The binder covered a patch of beta strands and adjoining loops on a secreted salivary protein from the biting midge Culicoides nubeculosus. Two tyrosines and an isoleucine formed the middle of this surface, with polar and charged side chains around them. The binder was a 69-residue minibinder that laid two helices across it.

Target sequence: MMKFSICFILISYFTFATAFKGTCHIYSAGGGRALNPHPTSWRLMASSASVPRVIDEDGKIGWSGGVMCAFGNGEIFVYDRNAQQNKGPNCKWNLKKSGAYYTIENQQYKGSYIGIYGQIVYGRKKTRLDSNPEHFQLKC

Starting binder sequence: NPEAKEKLKALKKREKREMKKQADKITEAQKKADAGDSAAKKEYRRLWKEFAEMKDKFDKEYEEIKKQQ

A model of the two together, with the target as the first chain:
Amino acid sequence: MMKFSICFILISYFTFATAFKGTCHIYSAGGGRALNPHPTSWRLMASSASVPRVIDEDGKIGWSGGVMCAFGNGEIFVYDRNAQQNKGPNCKWNLKKSGAYYTIENQQYKGSYIGIYGQIVYGRKKTRLDSNPEHFQLKC
Amino acid sequence: NPEAKEKLKALKKREKREMKKQADKITEAQKKADAGDSAAKKEYRRLWKEFAEMKDKFDKEYEEIKKQQ
């Protein structure tokens, strides 16, 4: 009985940790840069300013009338101002805890994680989760 | 396997350095293109293509080393 109770509690605990909702700043693992839209192309970039992002239970991440979306077979990430019309799973994300950090995976393009190289935000289907470019701090 | 583990460590270090260097080139070309330099706009697109190819190359190298574990 004790073994089943401990296992059930651990399973329940991890299950509750998979759903996320909140208004959070999303910083790189080092804490010095945040995800923002480029002012003319709307492509996601990493820069020093941070604006809180609204993260809903569907996995949309956005602010001010738009949300983050993936295109280009999961390699290109943009702030889509029309995404408020509840676009498909390419505009929805899975935030998962990985030690002290979070990873941000696209729901449509499985294995495509948001990553940062300098100011460039990019992803691919086989992102290595042990790498800091794909790890984020959430400050809620 | 300690040999594969050492190869992965070296790959991660080289990938981080090279991908950041390429990303910095893209950032510089984007600044010039945003300022109206049409030659820089073409260079920006070329640099992005190279960035994607570099990531594919490193991902393949990673998968080859993982097979040795």

All structures were computed, and each effect described here rests on a prediction model's score for the interface rather than on a measurement.

In the starting model, Met19, Ala23 and Ile26 of the binder's first helix and Trp48, Phe51 and Lys55 of its second covered the target's Tyr117, Ile120 and Tyr122. On one side, binder Gln30 and Asp34 hydrogen-bonded to target His38. On the other, binder Lys12, Glu15, Asp59 and Tyr62 met the target loop bearing Arg128 and Asp130. Each variant was made from the best design so far and compared with it.

E15K, in the first helix, was predicted to bind far more weakly than the starting design. Glu15 had formed a salt bridge with target Arg128, and with lysine there the binder could not be placed reliably. The mutation set a positive charge beside another, so it probably turned an attraction into a repulsion.

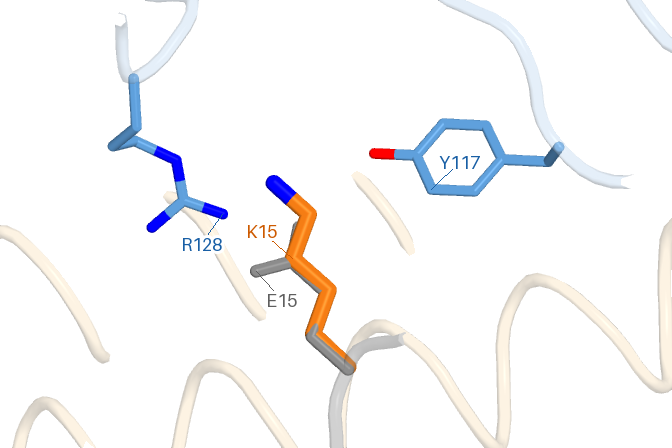
E15K overlaid on the earlier pose near target Tyr117 and Arg128, with the old side chain gray, the new one orange and target residues blue. The close-ups each come from a single predicted structure, whose polar contacts are dashed; the text counts only contacts that most of the models share.

A23M, further along that helix, was also far inferior by the score. The alanine's methyl group had rested against target Tyr117 and Ile120, whereas the methionine variant had no dependable binding mode. The helix likely passed too close to the target here to accommodate a long side chain, even a hydrophobic one.

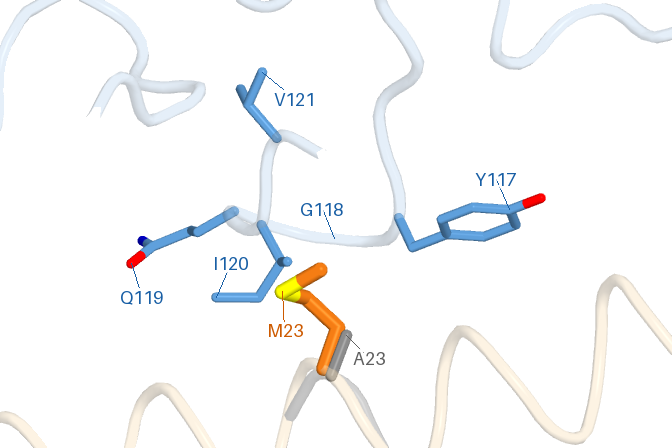
A23M superposed on the earlier pose, with target residues Tyr117 through Val121.

Y62G, in the second helix, gave much weaker predicted binding. The tyrosine had lain against target Arg128, and without it the docking became uncertain. Aromatic rings pair well with arginine's flat, charged end. Glycine offers no such surface and also loosens helices, so either effect could have contributed.

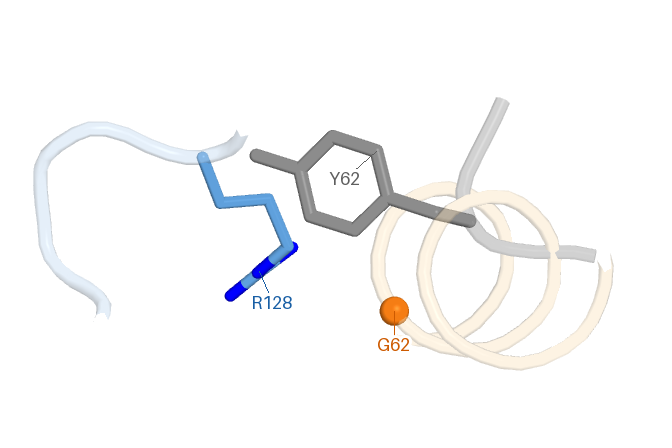
Y62G shown with target Arg128.

The Q30N variant was inferior by the score. In the first helix, Gln30 had both touched and hydrogen-bonded to target His38, while the variant yielded no trustworthy complex. Asparagine carries the same amide on a chain one carbon shorter, which suggests that reach mattered.

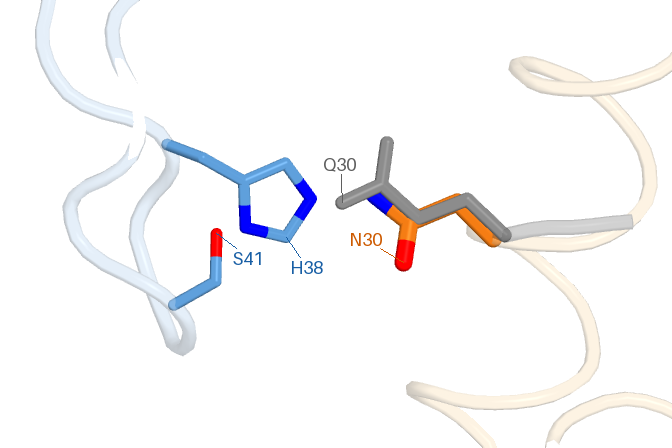
Q30N beside target His38 and Ser41.

E63W, in the second helix, left the score about the same. Glu63 had only grazed target Lys126, and tryptophan did no more. The large ring apparently found little to bury at this edge of the interface, and the mutation was not kept.

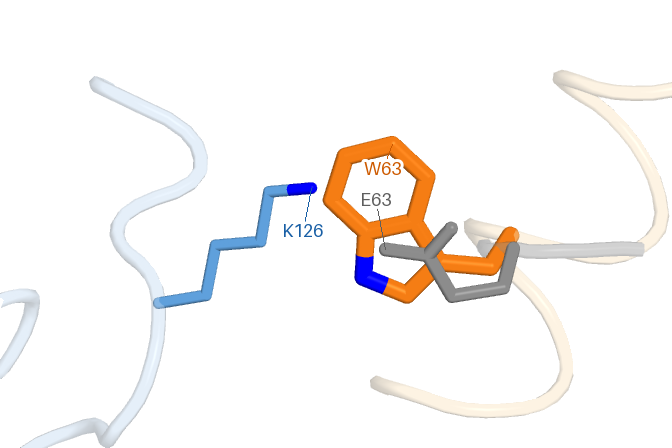
E63W next to target Lys126.

E63H, at the same position, was predicted to bind more weakly. The glancing contact with target Lys126 gave way to an uncertain placement of the whole binder. Losing the negative charge was an unlikely explanation by itself, since tryptophan had removed it too, and the contacts did not account for the difference.

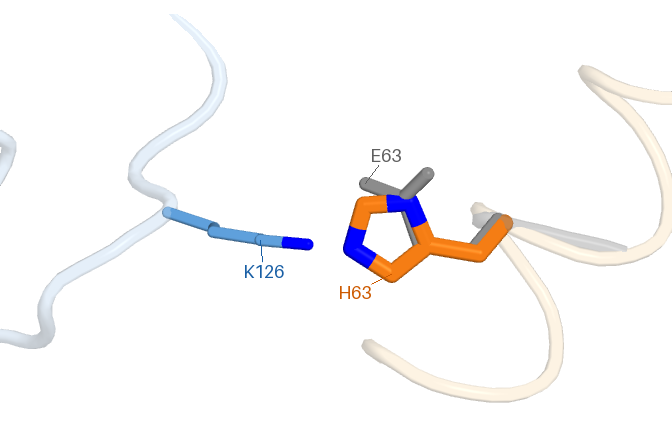
E63H laid over the earlier pose, with target Lys126.

A52G, in the second helix, was predicted to bind far more tightly and replaced the starting design as the best design so far. Neither alanine nor glycine made a consistent contact with the target. Elsewhere, binder Asp34 came against target Thr40, binder Asp59 against target Lys125, and binder Tyr62 hydrogen-bonded to the backbone of target Thr127. The helices may have settled a little differently, though no contact at position 52 explained why.

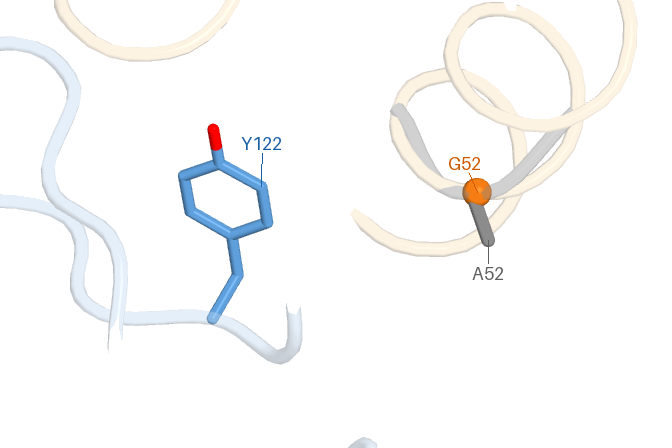
A52G in the neighborhood of target Tyr122.

I26V, made in the first helix with Gly52 retained, was inferior by the score. Valine still touched target Ile120, as isoleucine had, but binder Asp59 lost its packing against target Lys125. Being one carbon smaller, valine presumably filled this hydrophobic contact less completely.

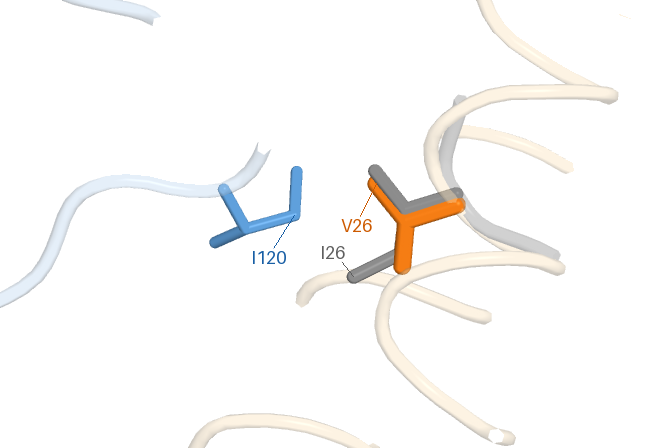
I26V facing target Ile120.

With W48F, in the second helix, predicted binding was much weaker. Phenylalanine kept the tryptophan's partners, target Arg43 and Ile120, while binder Asp34 lost its contact with target Thr40. So small a change in contacts hardly explained so large a drop, although the smaller ring may have covered those partners less fully.

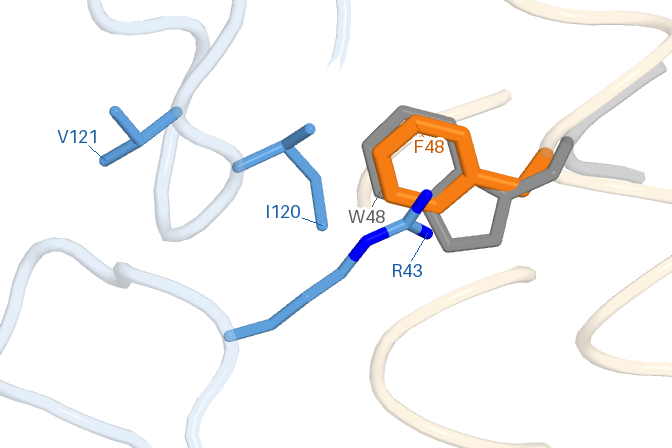
W48F with target Arg43, Ile120 and Val121.

D59W, also in the second helix, was far inferior by the score. In the Gly52 design, Asp59 formed salt bridges with target Lys125 and Arg128. Tryptophan lay against target Lys125 and Thr127 instead, and binder Tyr62 lost its hydrogen bond to that threonine's backbone. Bulk seemed a poor substitute for a negative charge beside this basic loop.

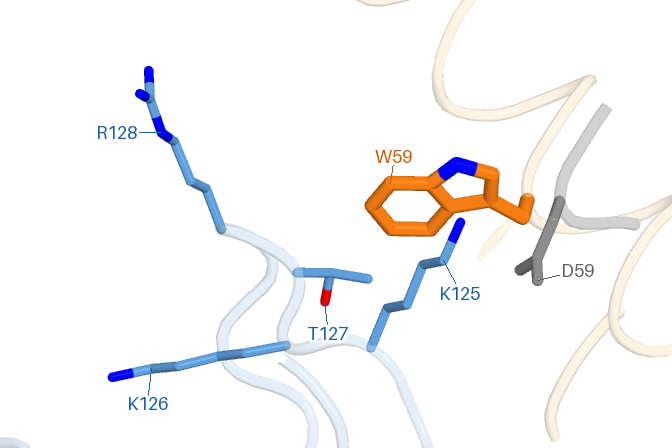
D59W alongside target Lys125, Lys126, Thr127 and Arg128.

The F51T variant was predicted to bind far more weakly. From the second helix, Phe51 had spanned target Tyr117, Ile120 and Tyr122, and with threonine no convincing arrangement emerged. A short, polar side chain probably left the hydrophobic center of the site poorly covered.

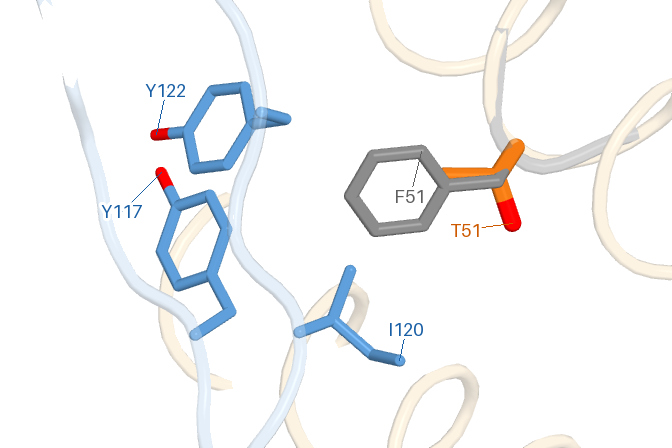
F51T placed on the earlier pose, with target Tyr117, Ile120 and Tyr122.

G52Y was superior by the score and became the best design so far. Where glycine had made no lasting contact, tyrosine reached from the second helix to target Glu75, Gly123 and Arg124, and hydrogen-bonded to the backbones of the first two. Binder Asp56 gained a salt bridge with target Arg124, and binder Trp48 added a contact with target Tyr122.

In exchange, binder Gln30 lost a hydrogen bond to target Ser41, binder Asp34 and Phe51 lost contact with target Thr40 and Ile120 respectively, and binder Lys55 came near the like-charged target Arg128. The new interactions apparently outweighed these costs. The earlier gain with glycine thus did not mean that this position needed a small residue.

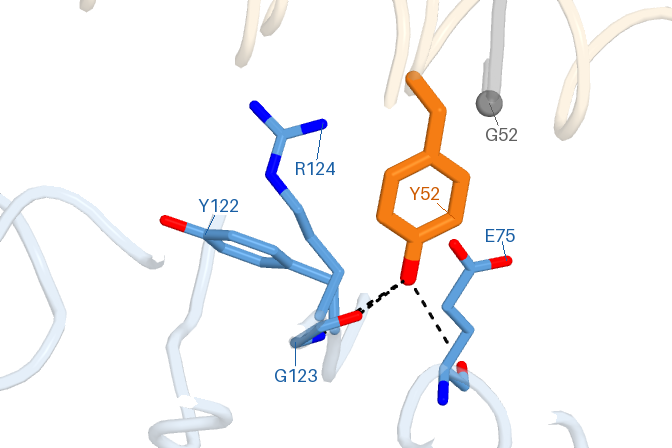
G52Y among target Glu75, Tyr122, Gly123 and Arg124.

M19F, made in the first helix of the Tyr52 design, was predicted to bind more weakly. Both side chains rested on target Tyr117, and binder Phe51 regained target Ile120. However, target Arg124 lost both its packing with binder Tyr52 and its salt bridge with binder Asp56. The rigid ring may have shifted the binder, at a cost not repaid by separating binder Lys55 from target Arg128.

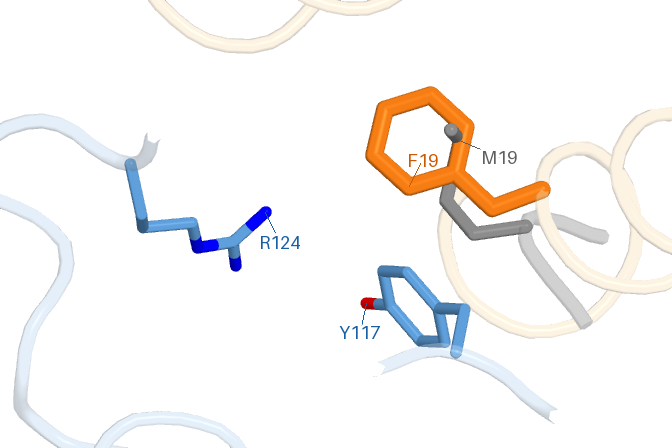
M19F drawn with target Tyr117 and Arg124.

K20M, one residue along, made essentially no difference to the score and was not carried forward. Lysine had only brushed target Tyr117 and Gly118, whereas methionine settled against both. Closer contact here did not translate into tighter predicted binding.

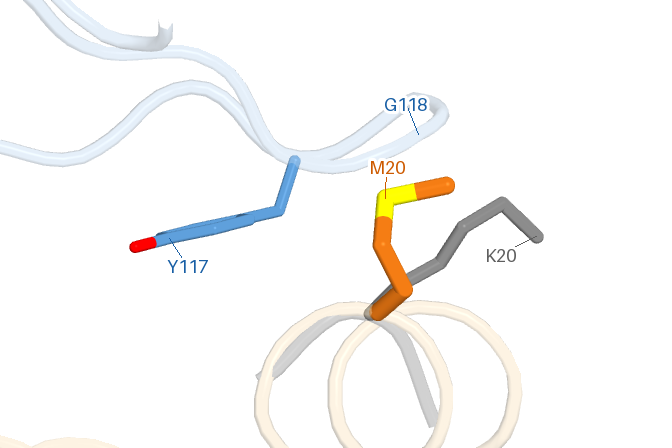
K20M beside target Tyr117 and Gly118.

W48E was far inferior by the score. The tryptophan had covered target Arg43, Ile120 and Tyr122, and glutamate replaced all of that with a salt bridge to the arginine. Together with W48F, this suggested that the position depended on a broad ring surface, which neither a smaller ring nor a complementary charge could replace.

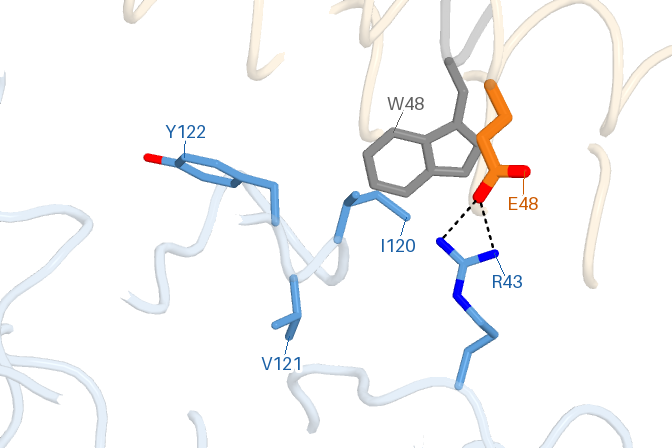
W48E with target Arg43, Ile120, Val121 and Tyr122.

A23P, in the first helix, gave weaker predicted binding. Proline kept the alanine's contacts with target Tyr117 and Ile120, and added packing with target Gly118 and a backbone hydrogen bond to target Gln119. Binder Asp24 and Thr27 also hydrogen-bonded to that glutamine. Yet binder Asp34 lost its hydrogen bond to target His38, and binder Tyr52 and Asp56 let go of target Arg124. Proline tends to distort helices, and it may have bought local contacts at the expense of more distant ones.

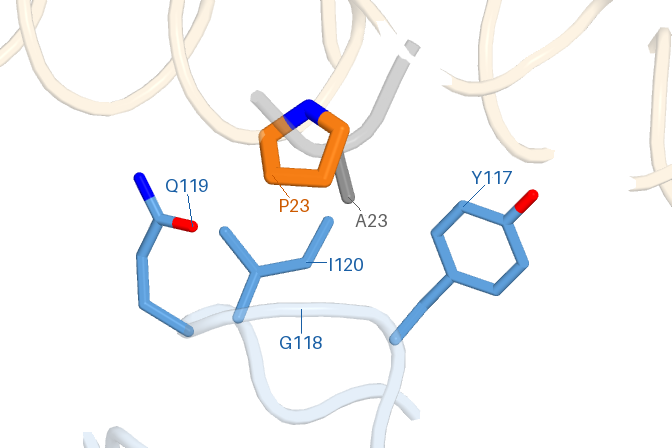
A23P near target Tyr117, Gly118, Gln119 and Ile120.

The best design overall was the Tyr52 variant, reached through A52G and then G52Y, and so differing from the start only by A52Y. It was predicted to bind far more tightly than the starting design, and its interface was modelled with confidence.

Final binder sequence: NPEAKEKLKALKKREKREMKKQADKITEAQKKADAGDSAAKKEYRRLWKEFYEMKDKFDKEYEEIKKQQ

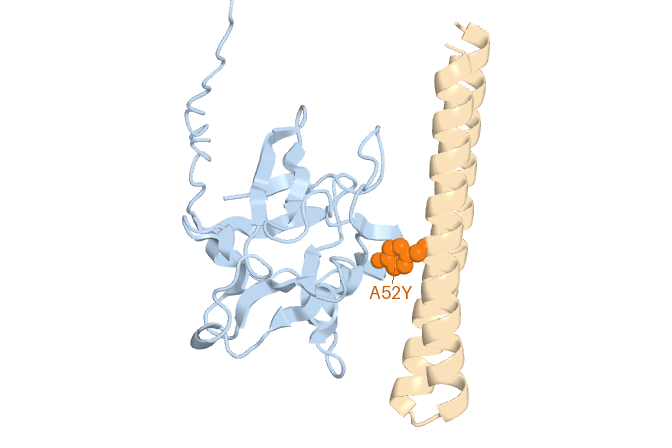
The whole final complex, with the target pale blue, the binder pale orange and the A52Y side chain as orange spheres.

The predictions favored a binder that covered target Tyr117, Ile120 and Tyr122 with closely fitted hydrophobic side chains: flexible Met19, small Ala23, full-sized Ile26, and aromatic Trp48 and Phe51. Around that center, they favored acidic binder residues at 15 and 59 and the ring of Tyr62 against target Arg128, along with the reach of binder Gln30 toward target His38. Tyrosine did best of the residues tried at binder position 52, where it bonded to the target's backbone and, with binder Asp56, engaged target Arg124. Binder Lys12, Asp34 and Lys55 also contacted the target but, like Asp56, were never mutated.

The changes to avoid, by the same predictions, were removing or reversing the negative charges facing the target's basic loop, shrinking the binder's aromatic residues, shortening its Ile26 or Gln30, and placing a long side chain or proline at 23, phenylalanine at 19 or histidine at 63. Extra hydrophobic surface at the binder's peripheral positions 20 and 63 was tolerated but brought no predicted gain.